User: The target is a DUF4136 domain-containing protein from Sphingomonadales: MKAPFFLLAAAALLSSCSAKIDTRVMSSGVQGPSAAGYIVVPPANLESPAYHQSKALIAKQLSAKGYQAANDGSLYLEVGIAARPASLSLRQSGKLLAEASTKRRAGKCQNQEYRLTVALTRISDGAEIYRGSAGEYHCKQPLEAVLPQLVGAALADLGNPKGDYVNSRWIKHRWFR

The starting minibinder is: GKVNFAGFIDWEFPFKEDEEKIEKMFKEYKEMKKKAKTEGDYKKLLELKGKMFYFISEVFLNN

Co-folded model of the target and the binder:
Amino acid sequence: MKAPFFLLAAAALLSSCSAKIDTRVMSSGVQGPSAAGYIVVPPANLESPAYHQSKALIAKQLSAKGYQAANDGSLYLEVGIAARPASLSLRQSGKLLAEASTKRRAGKCQNQEYRLTVALTRISDGAEIYRGSAGEYHCKQPLEAVLPQLVGAALADLGNPKGDYVNSRWIKHRWFR
Amino acid sequence: GKVNFAGFIDWEFPFKEDEEKIEKMFKEYKEMKKKAKTEGDYKKLLELKGKMFYFISEVFLNN
Repeated sequence: MKAPFFLLAAAALLSSCSAKIDTRVMSSGVQGPSAAGYIVVPPANLESPAYHQSKALIAKQLSAKGYQAANDGSLYLEVGIAARPASLSLRQSGKLLAEASTKRRAGKCQNQEYRLTVALTRISDGAEIYRGSAGEYHCKQPLEAVLPQLVGAALADLGNPKGDYVNSRWIKHRWFR
Repeated sequence: GKVNFAGFIDWEFPFKEDEEKIEKMFKEYKEMKKKAKTEGDYKKLLELKGKMFYFISEVFLNN
């Protein structure tokens, strides 16, 4: 009778291998630093917890970049967040790469596509000075756990927009991810 | 239908009622954008744009 501890230790060692997470980023806007105040519009209805968390994370990163929430701000902040089921082979062609993943997947967990978009628009003339959008696919992490990464990626190019690209990050698997 | 707004490219709405609502907002947004001239006009336009962002988030976070 062997201790299940060795099996858990072996599984933990296998889970310590790195996994690659791709962040799909789109950014556009004006070049150069532009510290300014921005307006945060209250929602018409009750916000979801994920929306609340995202606004807090965005405010923290904008503050670090010299942007402050202000009632008389010159910029308008817009935030969009979405989650939908997706398949692992979804993205190969230009439009819809695979059928919608509303059906039960054949694999182990249902892959989710998470996406967050932020936009800063100058109120005086309607010019969109920045738009950043970040998306990731996850099957085991809830949206709330991914929001800090999405916010960081969506705001990373503020003042230096780079168009469409993919960043990769490596994460340690303590357990199966 | 499919959504192509604010970086949510080719996102399919789960219900036609929600799709029709966002399409109506889009029409209103486009008409206001054509007519916007003053800072007050742009503020109203951007409030509508923000409402559209929020609506999309509510649909796809509650689904």

Where do they meet?

Expert: Mainly on the target's strands and neighbouring loops. The binder's second strand lies against target Gly80 to Arg84, Arg115 and Thr117, while its second helix stretches from target Ile123 across Tyr76 and Glu78 to Ala82. All structures and binding changes here are computed predictions, not measurements.

User: Binder Ala6, in a loop, makes a backbone hydrogen bond to target Thr117. Should Ala6Val go into affinity maturation?

Expert: No; it is predicted to undermine binding. The variant has no reliable pose, though branched valine may suit this loop poorly. The starting design remains the incumbent, the best so far, on which each replacement is made.

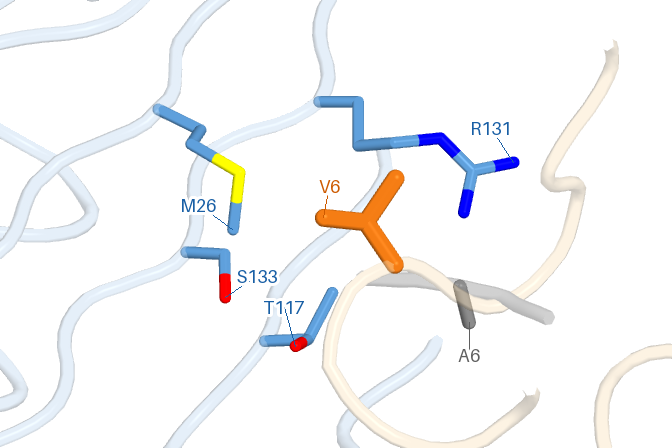
Ala6Val is shown near target Thr117 and Arg131, with the old side chain gray, the new one orange and target residues blue. Each close-up shows one of several predicted models, with close polar atoms joined by dashes; the text goes by what most predictions agree on, which may be fewer bonds.

User: Binder Leu46, in the second helix, rests against target Tyr76, Thr121 and Ile123. What's the binding outcome of Leu46Asn?

Expert: A large predicted reduction, with no dependable placement. Polar asparagine probably cannot cover this largely nonpolar patch as leucine does.

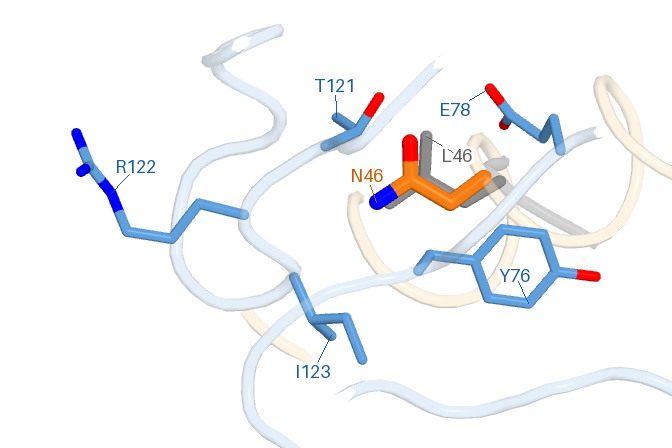
Leu46Asn is overlaid on the earlier pose beside target Tyr76, Thr121 and Ile123.

User: Binder Asp10, in the second strand, only grazes target Arg84. What does Asp10Pro do to the strength of the complex?

Expert: It weakens it greatly in the prediction, leaving the pose uncertain. Proline lacks a backbone amide hydrogen and may disrupt the strand.

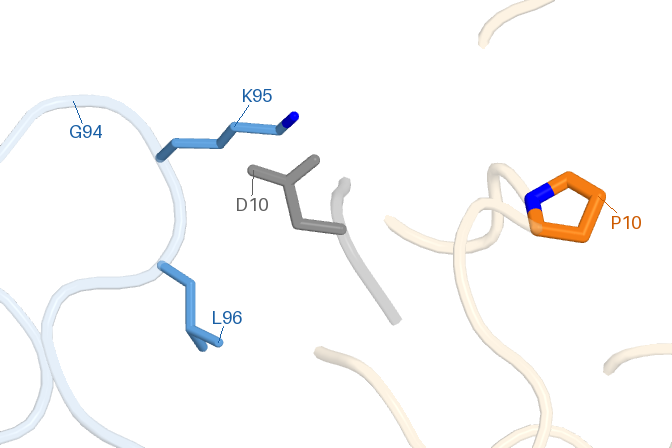
Asp10Pro is overlaid on the earlier pose near target Gly94, Lys95 and Leu96.

User: On that strand, binder Phe8 covers target Gly80, Ile81, Ala82, Arg115 and Thr117. Would Phe8Pro be expected to raise or lower binding?

Expert: Lower it, most likely by a lot. No trustworthy pose emerges; proline removes the aromatic ring and may also distort the strand.

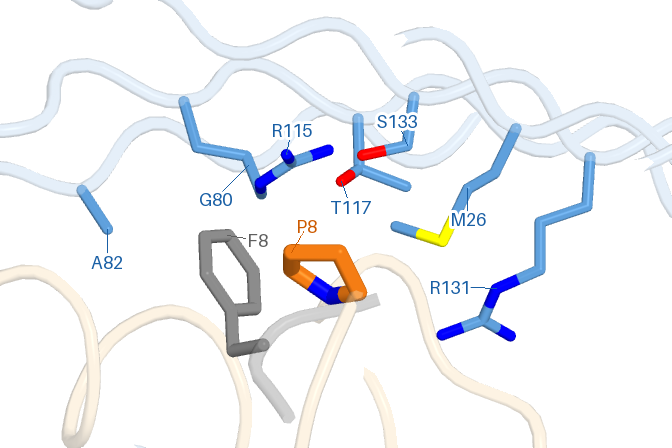
Phe8Pro appears with target Gly80, Ala82, Arg115 and Thr117.

User: Back at binder Leu46, against target Tyr76, Thr121 and Ile123, is Leu46Lys enhancing, neutral or detrimental for affinity?

Expert: Strongly detrimental, as modelled, with no clear placement. Like asparagine, lysine presumably brings too much polarity to this patch.

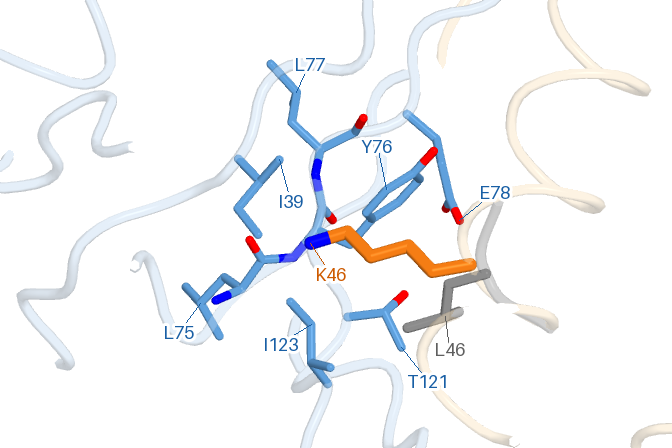
Leu46Lys is superimposed on the earlier pose near target Tyr76, Glu78 and Ile123.

User: Binder Glu39, early in the second helix, touches target Ile123 and Ser124. Is the Glu39Ile variant a weaker or stronger partner?

Expert: Weaker, the prediction suggests, and its contacts are uncertain. Glutamate may better suit the start of a helix at the interface's rim.

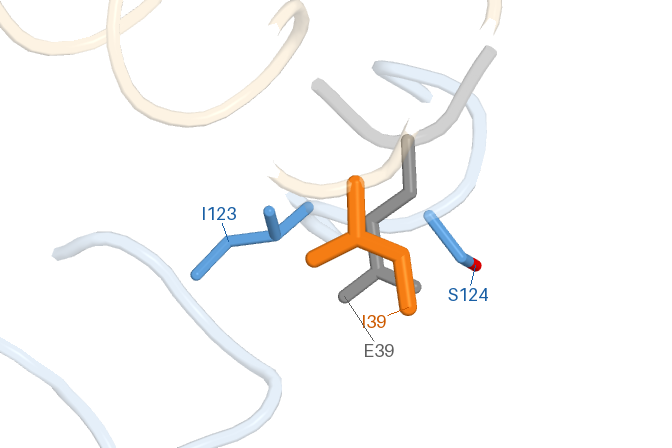
Glu39Ile is shown beside target Ile123 and Ser124.

User: A turn along, binder Tyr42 lies on the target loop of Ser124, Asp125 and Gly126. Should Tyr42Lys be carried forward?

Expert: No; predicted binding falls sharply, without a settled pose. A flat ring probably fits this loop better than flexible lysine, despite the nearby negative charge.

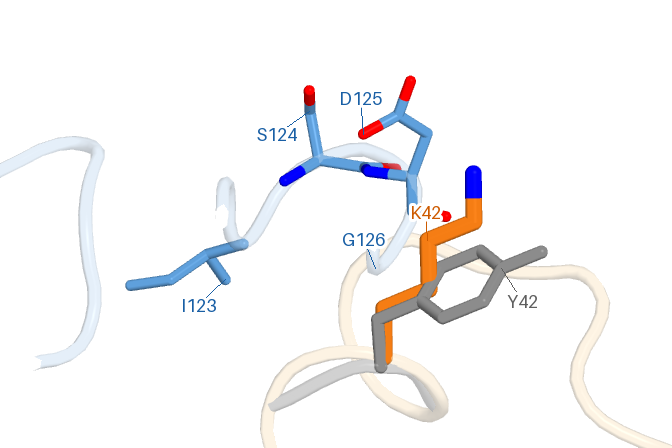
Tyr42Lys is overlaid on the earlier pose by target Ser124, Asp125 and Gly126.

User: What's the outcome of Phe8Asn, which replaces the binder ring lying over target Gly80 to Ala82, Arg115 and Thr117?

Expert: A large reduction in computed binding, with no reliable pose. Asparagine keeps the backbone amide hydrogen that proline lacks, so the ring itself seems to matter.

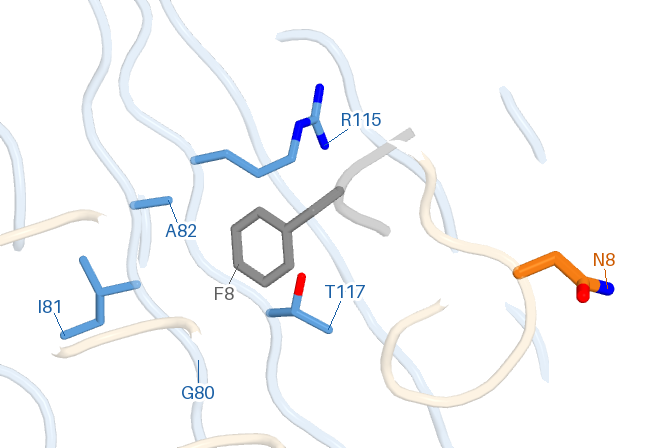
Phe8Asn is superimposed on the earlier pose with target Gly80, Ala82 and Arg115.

User: Binder Asp10 has just that glancing contact with target Arg84. What does Asp10Glu do to the complex?

Expert: It is predicted to weaken it greatly, and placement becomes uncertain. The charge is unchanged, and the contacts don't explain the loss.

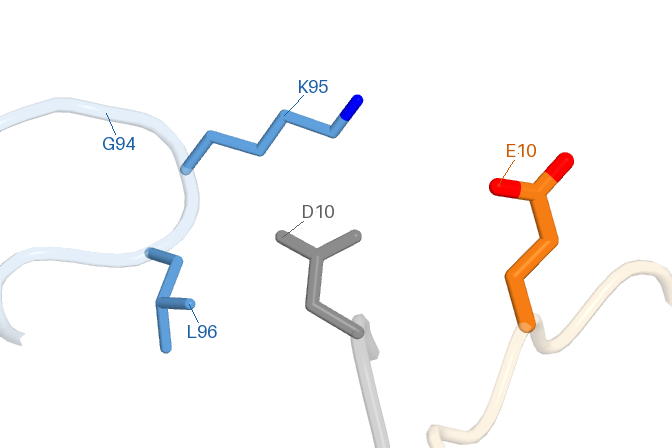
Asp10Glu is overlaid on the earlier pose near target Gly94, Lys95 and Leu96.

User: Binder Phe60, late in the second helix, touches target Ala82 and shares a backbone hydrogen bond with target Ala83. Would Phe60Ile raise or lower expected binding?

Expert: Lower it, most likely steeply. No dependable pose emerges. Isoleucine branches close to the backbone, which may disturb both the packing and that bond.

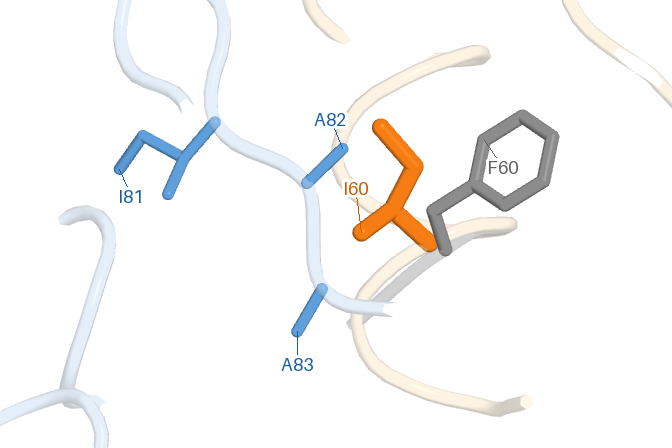
Phe60Ile is superimposed on the earlier pose beside target Ile81, Ala82 and Ala83.

User: Binder Phe53, mid-helix, sits against target Glu78, Val79 and Thr117. How would you classify Phe53Leu?

Expert: Strongly detrimental to predicted affinity, with the pose unresolved. Leucine is perhaps too small, or not flat enough, to span these strands.

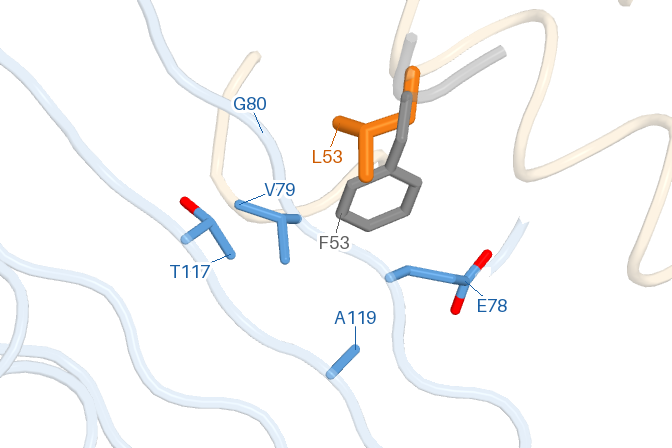
Phe53Leu appears with target Glu78, Val79 and Thr117.

User: At that same contact with target Glu78, Val79 and Thr117, does Phe53Tyr make the binder a weaker or stronger partner?

Expert: Stronger, by the prediction, and this variant becomes the incumbent. Tyr53 keeps those contacts and adds target Gly80. Binder Ile9 now meets target Met26, and binder Tyr54 packs against target Leu46 instead of hydrogen bonding to its backbone. Keeping the ring while adding a hydroxyl may seat the binder better.

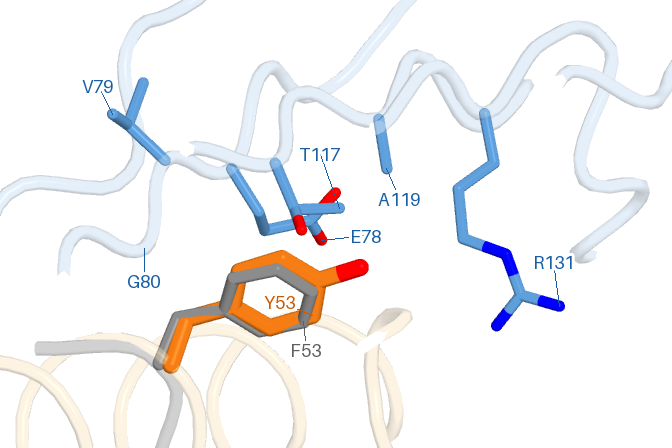
Phe53Tyr is shown with target Glu78, Val79, Gly80 and Thr117.

User: Binder Lys51, also in the second helix, has no lasting target contact. Should Lys51Glu go into affinity maturation?

Expert: Yes; it is predicted to boost binding, and joins Phe53Tyr in the incumbent. Glu51 makes no steady contact either, though binder Leu61 gains one with target Ser48. Any benefit is probably indirect, perhaps through the binder's charge balance.

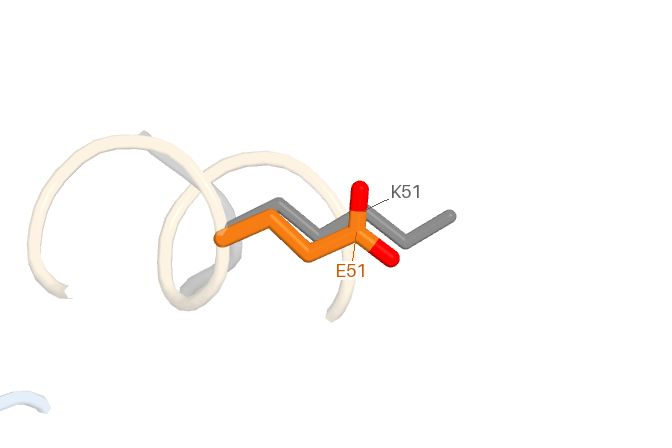
Lys51Glu is shown with no target residue close enough to draw.

User: Further along that helix, binder Ile56 just brushes target Ile81. What's the binding outcome of Ile56Phe?

Expert: A predicted improvement, so the incumbent takes this replacement too. Phe56 rests on target Ala82, while binder Leu61 loses its contact with target Ser48. The larger ring plausibly fills space above the small alanine.

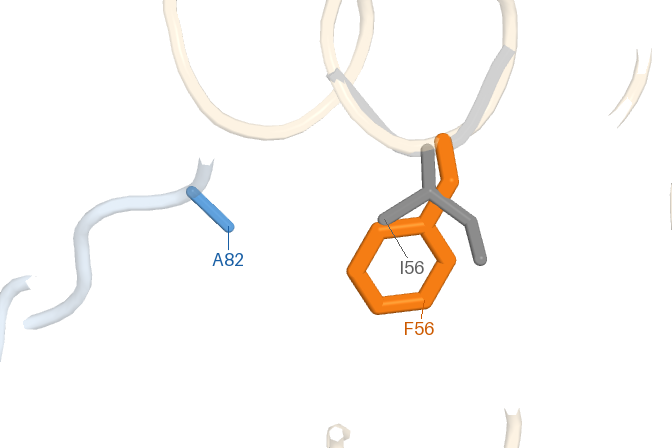
Ile56Phe appears beside target Ala82.

User: Binder Phe8 still covers target Gly80 to Ala82, Arg115 and Thr117. What does Phe8Leu do to the strength of the complex?

Expert: It greatly weakens the modelled complex, leaving no clear pose. Taken with proline and asparagine, this suggests the site needs a broad, flat ring, beyond mere hydrophobicity.

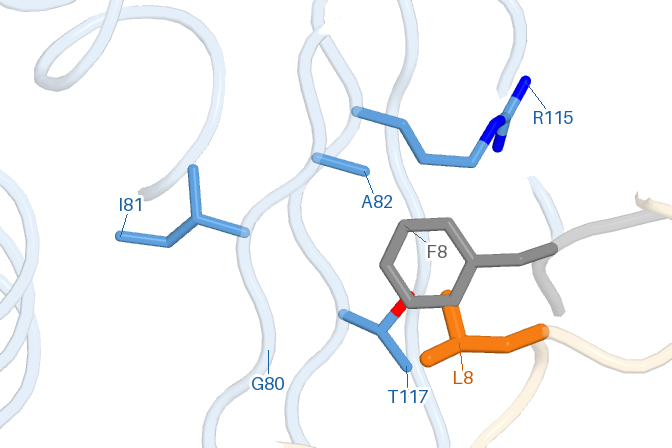
Phe8Leu is shown with target Gly80, Ala82, Arg115 and Thr117.

User: Binder Lys43, in the second helix, leans on target Ile123. Relative to the incumbent, would Lys43Arg raise or lower binding?

Expert: Neither; predicted binding is about the same, so the incumbent stays. Arg43 also touches target Ile123, though binder Ile9 loses target Met26. Either long, positive side chain can apparently supply the packing.

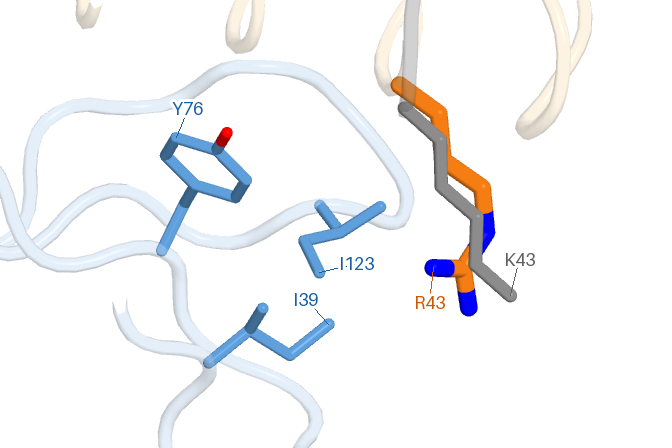
Lys43Arg appears near target Tyr76 and Ile123.

User: Binder Ile9, in the second strand, contacts target Met26. Is Ile9Glu enhancing, neutral or detrimental?

Expert: Detrimental to computed affinity. Glu9 only skims target Met26 and Arg84, probably giving up a nonpolar contact without earning a salt bridge.

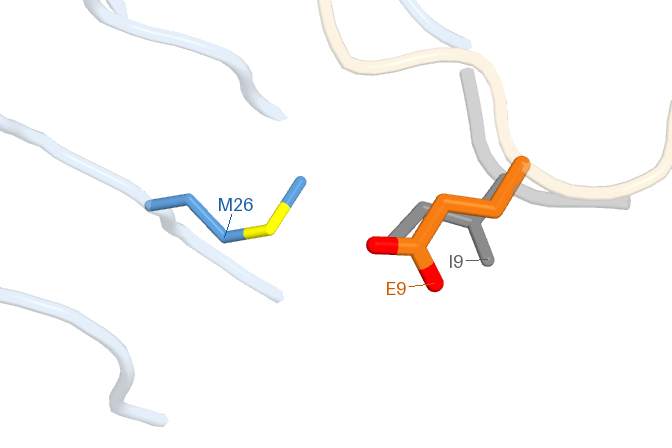
Ile9Glu is shown beside target Met26.

User: Binder Ala36 sits in a loop with no persistent target contact. Is the Ala36Pro variant a weaker or stronger partner?

Expert: Much weaker, as predicted, with no reliable placement. Contacts don't explain this; proline may strain the loop leading into the second helix.

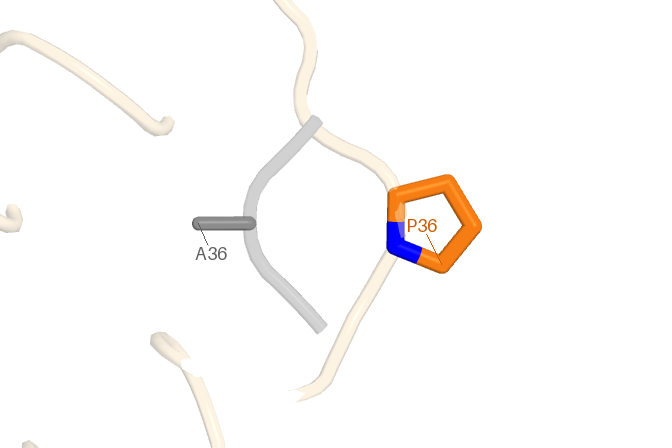
Ala36Pro is overlaid on the earlier pose, with no target residue near enough to draw.

User: In the incumbent, binder Tyr53 lies against target Glu78, Val79 and Thr117. Should Tyr53Met be carried forward?

Expert: No; it is expected to undermine binding severely. Met53 touches target Glu78, Val79 and Gly80 but not Thr117. Binder Lys49 gains a salt bridge to target Glu78 and loses its hydrogen bond to target Thr121. As with leucine, the missing ring is the likely cause.

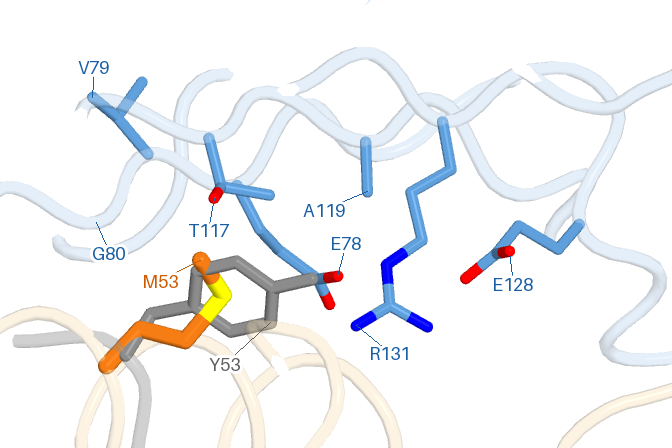
Tyr53Met appears with target Glu78, Val79, Gly80 and Thr117.

User: Which design is best overall?

Expert: The one carrying Lys51Glu, Phe53Tyr and Ile56Phe. It is predicted to bind far better than the start, with a confidently modelled interface.

Its sequence is: GKVNFAGFIDWEFPFKEDEEKIEKMFKEYKEMKKKAKTEGDYKKLLELKGEMYYFFSEVFLNN

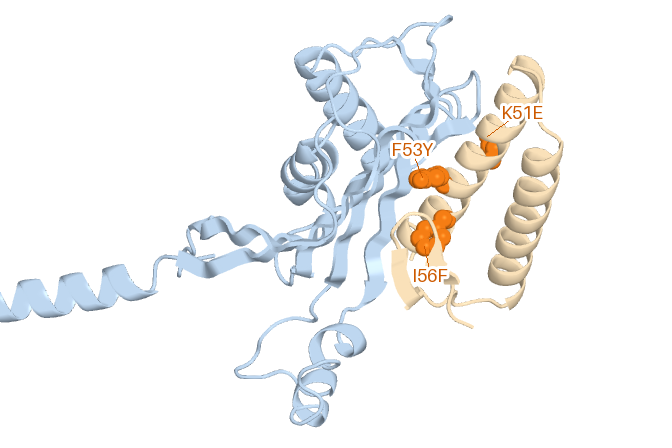
The whole final complex shows the target in pale blue and the binder in pale orange, with side chains that differ from the start as orange spheres.

User: What does this target want from a binder?

Expert: The predictions favor aromatic rings laid across its strands: binder Phe8 over target Gly80 to Ala82, Tyr53 against target Glu78, Val79 and Thr117, and Phe56 and Phe60 on target Ala82. They also favor nonpolar binder Leu46 against target Tyr76 and Ile123, Ile9 on target Met26, and the Tyr42 ring on the target's Ser124 to Gly126 loop. Binder Trp11, Lys49, Tyr54 and Ser57 make further contacts, but no variant tests them.

Elsewhere on the binder, glutamate is preferred to lysine at 51, and position 43 accepts lysine or arginine. The predictions argue against losing the rings at 8, 42, 53 or 60, polar side chains at 9 or 46, and proline at 8, 10 or 36. They also favor keeping Ala6, Asp10 and Glu39: even a conservative replacement at a lightly contacting position can be costly.